# Interface replacements in a minibinder against Immunity protein 22

A phenylalanine next to the C terminus marks the binding site on Immunity protein 22 of an Actinomycetes polymorphic toxin system. The site consists mostly of loops, including an acidic one and another bearing histidine and cysteine.

Target sequence: MTNTGIFTQSAASVLQDVEEFYFGGALPWYHGSKLTEDGLHVSITLDDPESDDESKTKDYELSAAQIKEAFRKAKQKGYHLCCSAAIESEQLGFGCVQDLDIILQTACYGELVFG

Starting 81-residue minibinder: SEVIARLRRYMENGDYSSLISLMIEAVREYELENAGALIARLLNFKDLLEKAESGKKRKRIVKYLREFAEELIEKIREAEQ

Backbone model:
Amino acid sequence: MTNTGIFTQSAASVLQDVEEFYFGGALPWYHGSKLTEDGLHVSITLDDPESDDESKTKDYELSAAQIKEAFRKAKQKGYHLCCSAAIESEQLGFGCVQDLDIILQTACYGELVFG
Amino acid sequence: SEVIARLRRYMENGDYSSLISLMIEAVREYELENAGALIARLLNFKDLLEKAESGKKRKRIVKYLREFAEELIEKIREAEQ
Repeated sequence: MTNTGIFTQSAASVLQDVEEFYFGGALPWYHGSKLTEDGLHVSITLDDPESDDESKTKDYELSAAQIKEAFRKAKQKGYHLCCSAAIESEQLGFGCVQDLDIILQTACYGELVFG
Repeated sequence: SEVIARLRRYMENGDYSSLISLMIEAVREYELENAGALIARLLNFKDLLEKAESGKKRKRIVKYLREFAEELIEKIREAEQ
């Protein structure tokens, strides 16, 4: 397994890529991200897939290690990733919005839930 | 346009398998920007719907698929101009 790109990317850089990523309203289940005050996590707000109330959301706190592991898991599960090669060779932020979304759902929900 | 009318008809009829297939064809035919990402999302929707026979989970997936289809229709409309 190669350790270039996302797997050699610093924790701060990974979290910055997530926080700065522009989703453009393309993901109706995504409601925002922000770096925590300690700088060690990003807080992700997504729809709650277990709730009957479609407006209910949950906050998920992710470390950079959890995001890197979610990328590995998403590939293992065979999800359709558009730009995984760029993420592996460069950094997380070289992925497209679809790739980041799949990684975040995998990290937050344990699997791809919303598409 | 004819493609948009077909997409809307599949949405109205709840024929989501045909909807997804036609959207993939349209992404390629119109050479839409970020085609790879669009097709990847459509394939993920297809896989999710194949697992979700009924219930609230399927209903949520269908809701989001229909929202994505409206976004795609707008991209097709822009490409036709």

All structures and binding outcomes here are computational estimates, and none has been measured. Each mutant is made from and compared with the baseline, the best design so far.

## The contact face of helices 3 and 4

The mutant A37S+F45Y+D47A+R60L is predicted to bind more weakly. In the baseline, binder Ala37, Phe45 and Asp47 meet target Cys82, Gly115 and His80, respectively, while binder Arg60 hydrogen-bonds to the backbone of target Asp48. Removing the polar groups at 47 and 60 may be costly, but the mutant cannot be placed reliably.

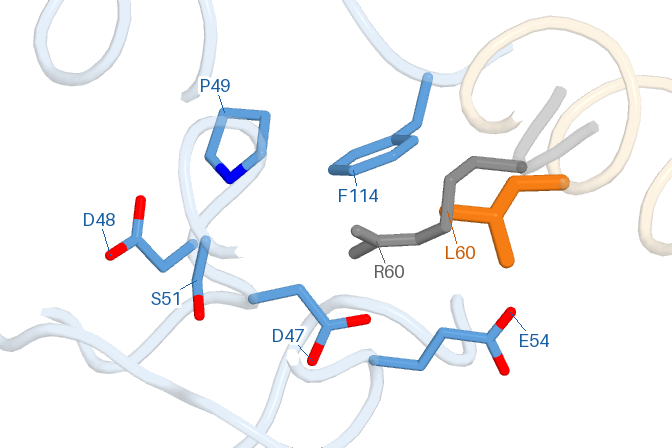
R60L, with the old side chain gray, the new one orange and target residues, including Asp48, Glu54 and Phe114, blue. In every panel, a dashed line is a polar contact in that particular model; the description keeps to bonds found in a majority of the models.

R41M+Y64F is predicted to bind much more weakly. Methionine cannot reproduce binder Arg41's hydrogen bond to the target Ala26 backbone, and phenylalanine lacks the hydroxyl linking binder Tyr64 to target Asp47. Either loss could matter, though no dependable complex emerges.

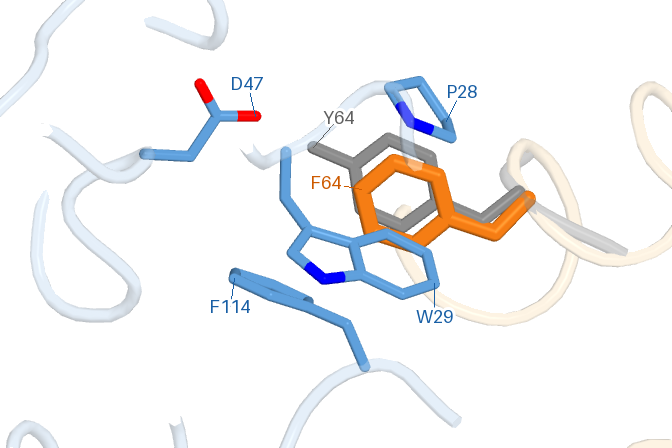
Y64F, overlaid on the baseline pose, with target Pro28, Trp29, Asp47 and Phe114.

Much weaker binding is also predicted for L48F+Y64W. Binder Leu48 rests on target Leu112, and binder Tyr64 fits against target Pro28, Trp29 and Phe114. Larger side chains may crowd these spaces, but their placement is uncertain.

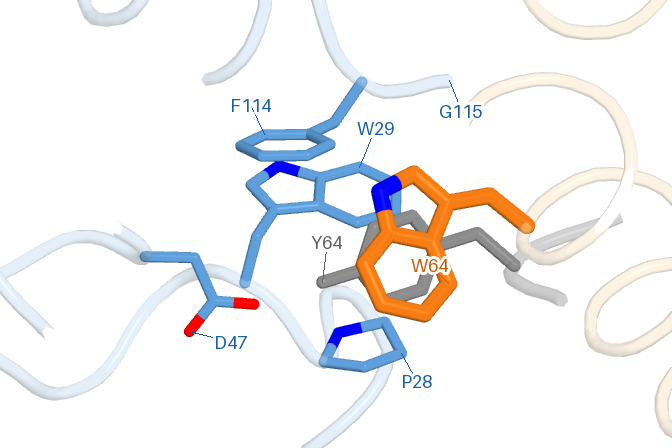
Y64W beside target Pro28, Trp29, Asp47 and Phe114.

With L43N+K63H, the design is predicted to bind much more weakly. It trades a nonpolar contact with target His80 for an amide and shortens a basic side chain beside target Glu54. Poorer packing and charge matching are plausible causes, without a trustworthy structure to confirm them.

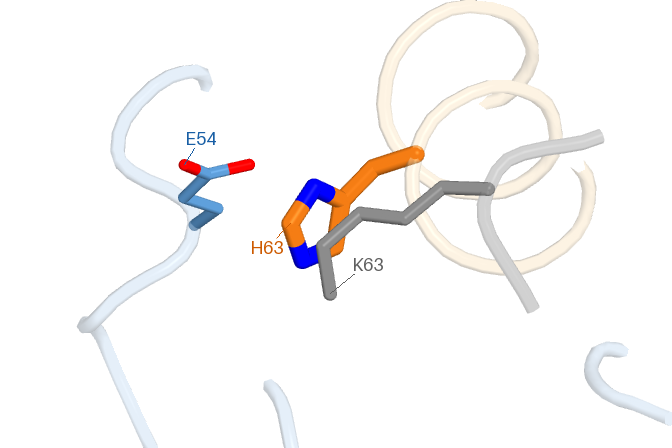
K63H beside target Glu54.

Predicted binding is far weaker for R41S+L43S+R60Y+E67L. The serines shorten side chains that reached target Gln98 and His80, tyrosine removes a positive charge by the acidic loop, and leucine replaces a glutamate against target Pro28. The complex is unresolved, and these effects cannot be separated.

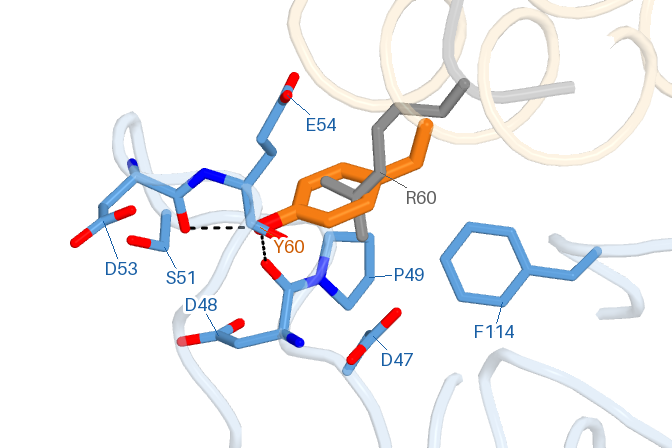
R60Y with target Asp47, Asp48, Glu54 and Phe114.

## Around the target's C-terminal tail

E2Y+I61R is predicted to bind more tightly and becomes the baseline. Binder Ile61 only grazed target Val113, whereas the longer arginine hydrogen-bonds to its backbone. Binder Lys63 also gains a salt bridge to target Glu54. Binder position 2 makes no lasting contact, so I61R is the likelier contributor, although it is not tested alone.

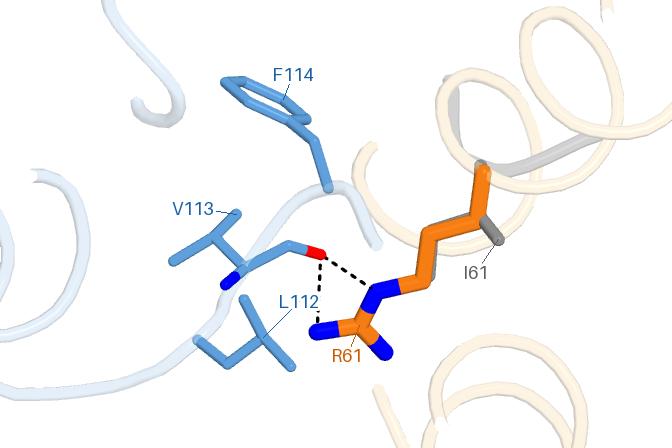
I61R beside target Leu112, Val113 and Phe114.

F45W+K57L is predicted to bind much more tightly and is carried forward. Binder Phe45 lay against target Gly115; tryptophan keeps that contact, extends to target Phe114 and hydrogen-bonds to the Gly115 backbone. Binder Leu48 shifts from target Leu112 to Phe114, which binder Arg61 also engages. This packing may outweigh the lost salt bridges from binder Lys57 and Lys56 to target Glu111 and Asp52.

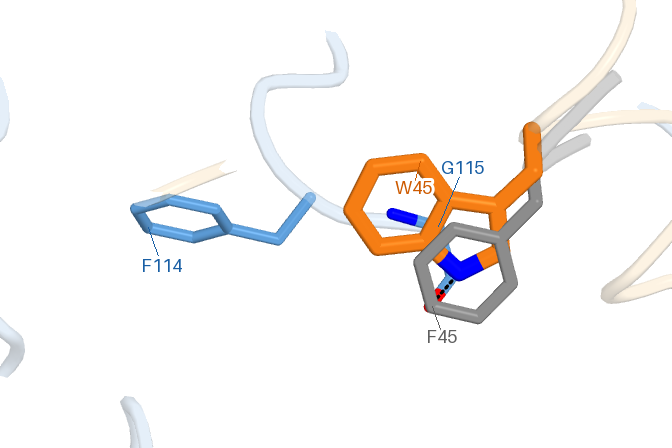
F45W against target Phe114 and Gly115.

Weaker binding is predicted for K51E+R58Y. Neither position holds a steady target contact before or after, so the effect appears indirect. Binder Trp45 loses its hydrogen bond, and binder Arg60 loses those to the backbone of target Ser51 and Asp53, despite contacts gained elsewhere.

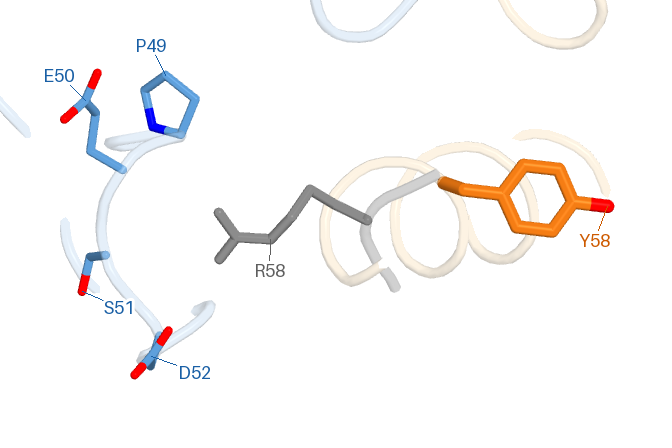
R58Y with target Pro49, Glu50, Ser51 and Asp52.

W45F+R58Y+E67W+E71Q leaves predicted binding essentially unchanged, and the baseline stands. Binder Phe45 touches target Trp29 and Gly115 but gives up Phe114 and the hydrogen bond. Binder Trp67 leans on target Pro28, which glutamate only brushed, and may compensate. Binder positions 58 and 71 form no stable contact.

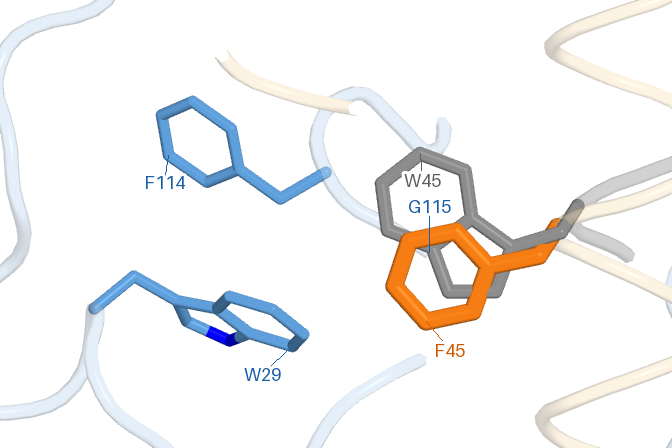
W45F with target Trp29, Phe114 and Gly115.

## The rim at target Cys82 and Pro49

G36K+R58Y+V62A+L72I is predicted to bind more tightly, and all four replacements enter the baseline. Where binder Gly36 scarcely reached target Cys82, lysine lies against it and hydrogen-bonds to its backbone. This may explain the gain, although the other replacements, which lack steady target contacts, could act through the fold.

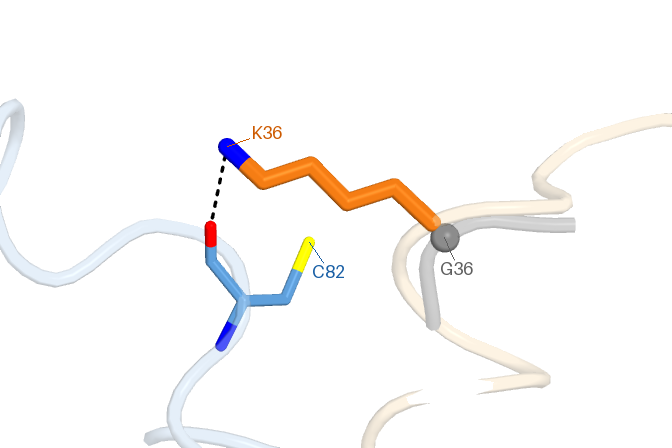
G36K beside target Cys82.

The L57V+E67F mutant is predicted to bind much more weakly. In the current baseline, binder Leu57 nestles against target Pro49, Val113 and Phe114. The shorter valine hardly reaches this patch, and binder Trp45 and Arg61 also lose Phe114. New packing between binder Phe67 and target Pro28 apparently cannot make up the difference.

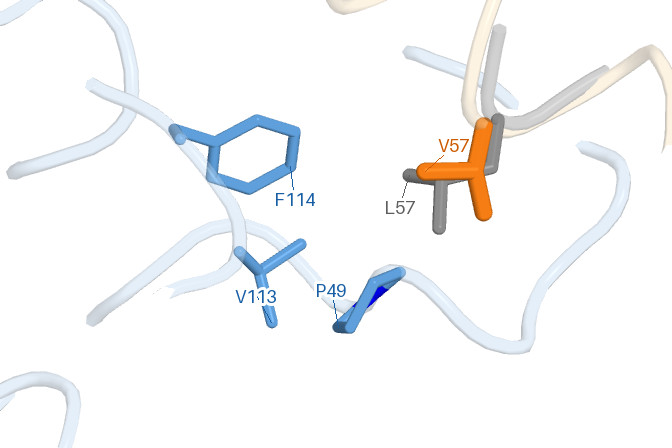
L57V with target Pro49, Val113 and Phe114.

## Helix 3 and target Phe114

For R41P+W45F+L48P+K51S, predicted binding is far weaker. Binder Arg41, Trp45 and Leu48 all engage the target's tail in the baseline, while binder Lys51 skirts it. The prolines probably disrupt helix 3, consistent with the lack of a well-defined complex.

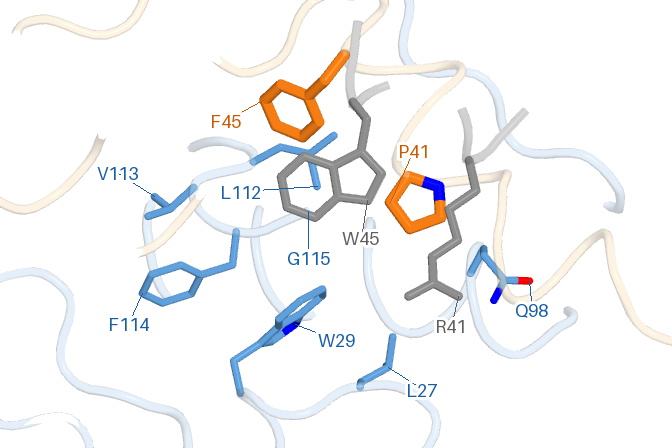
W45F and R41P with target Trp29, Gln98, Phe114 and Gly115.

W45Y+K56N is predicted to bind much more weakly. Tyrosine still touches target Gly115 but lacks tryptophan's hydrogen bond, and both it and binder Arg61 miss target Phe114. These losses seem to exceed any benefit from binder Asn56, which gains a hydrogen bond to the target Ser51 backbone.

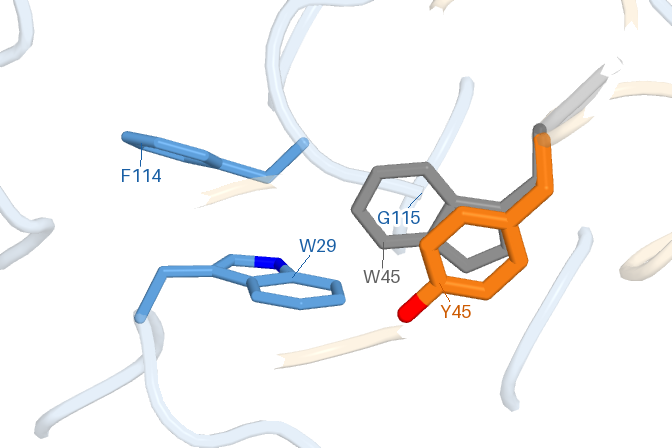
W45Y with target Trp29, Phe114 and Gly115.

Restoring two starting residues, W45F+R61I, gives much weaker predicted binding. The hydrogen bonds from these positions to target Gly115 and Val113 disappear, along with their close packing against Phe114. This supports a role for the pair without dividing the credit.

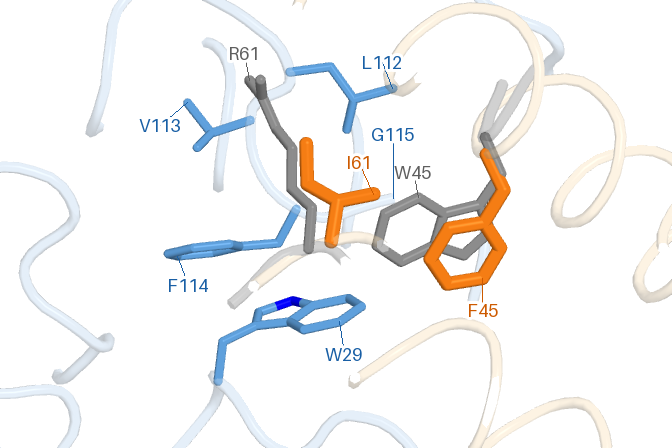
W45F and R61I with target Val113, Phe114 and Gly115.

## Between target His80 and the tail

N44W+Y64V is predicted to bind much more weakly. Binder Asn44 sits against target His80 and Leu112 and hydrogen-bonds to the His80 backbone, in a space probably too small for tryptophan. Valine removes both the ring and the hydroxyl of binder Tyr64. The mutant's binding geometry is uncertain.

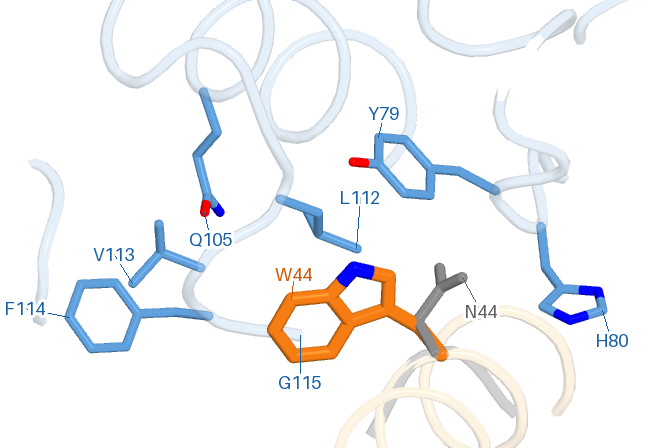
N44W, overlaid on the baseline pose, with target Tyr79, His80 and Leu112.

Far weaker binding is predicted with N44H+K51Y. Binder His44 touches target Leu112 and Gly115 but loses His80, as does binder Asp47. Binder Trp45 also loses its hydrogen bond, and Tyr51 finds no steady partner. The histidine ring may disturb the seating of helix 3.

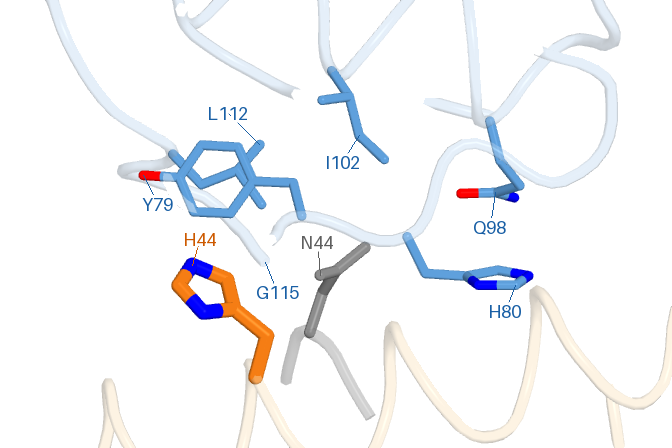
N44H with target His80, Leu112 and Gly115.

K36V+N44H+W45I+L48Y is predicted to bind much more weakly. It alters helix 3 residues that contact target Cys82, His80 and the tail. Several hydrogen bonds and close fits are at risk together, and no credible arrangement emerges to show which matters most.

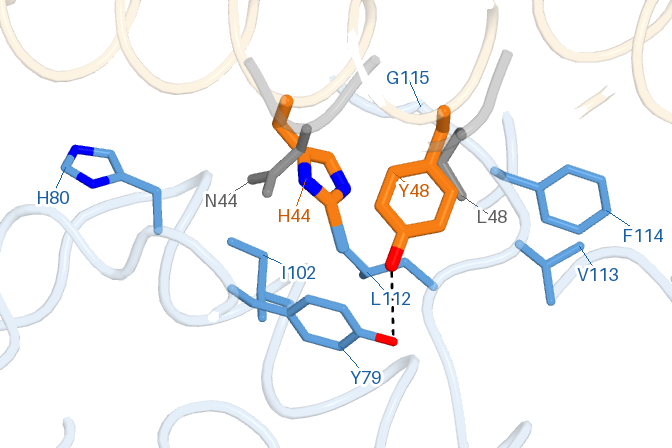
N44H and L48Y with target His80, Leu112, Val113 and Phe114.

With A40N+W45F, predicted binding is much weaker. Binder Asn40 keeps alanine's contact with target His80, but binder positions 45 and 61 lose target Phe114. Hydrogen bonds from binder positions 45 and 60 to the target backbone also vanish. Since W45F appeared in a neutral mutant, its cost may depend on the accompanying replacements.

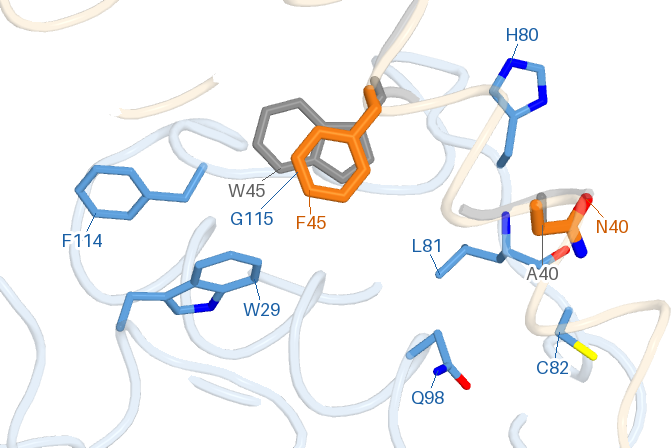
W45F and A40N with target His80, Cys82, Phe114 and Gly115.

## The complete interface

The best design carries E2Y+G36K+F45W+K57L+R58Y+I61R+V62A+L72I and is predicted to bind much more tightly than the start.

Final sequence: SYVIARLRRYMENGDYSSLISLMIEAVREYELENAKALIARLLNWKDLLEKAESGKLYKRRAKYLREFAEEIIEKIREAEQ

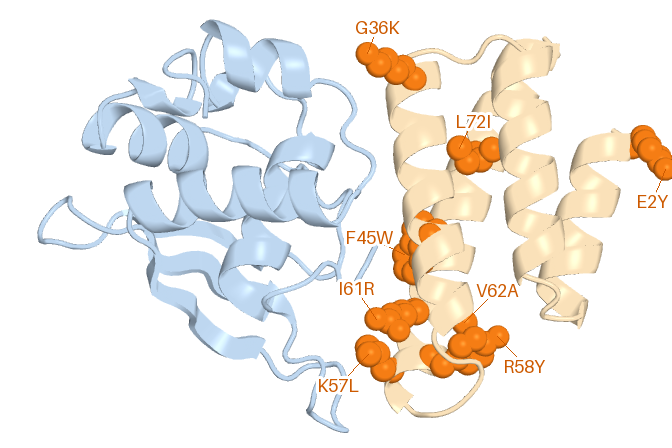
The final complex, with the target pale blue, the binder pale orange and side chains that differ from the start as orange spheres.

The predictions favor a binder that surrounds target Phe114 and hydrogen-bonds to the neighboring backbone. Binder Trp45 and Arg61 do both, supported by leucines at 48 and 57. Binder Tyr64 adds aromatic packing and a hydroxyl for target Asp47, while basic residues at binder positions 60 and 63 complement the acidic loop. Around target His80 and Cys82, the favored binder presents a long Lys36, small Ala37 and Ala40, nonpolar Leu43, and compact hydrogen-bonding Asn44 and Asp47. Binder Arg41 spans target Gln98 and Gly115.

The predictions disfavor prolines in helix 3, rings at binder positions 44 and 48, and loss of binder Arg41, Arg60 or Tyr64. Valine at 57 and, in most combinations, smaller residues at 45 also fare poorly. Because every mutant combines replacements, these preferences for individual positions remain inferences.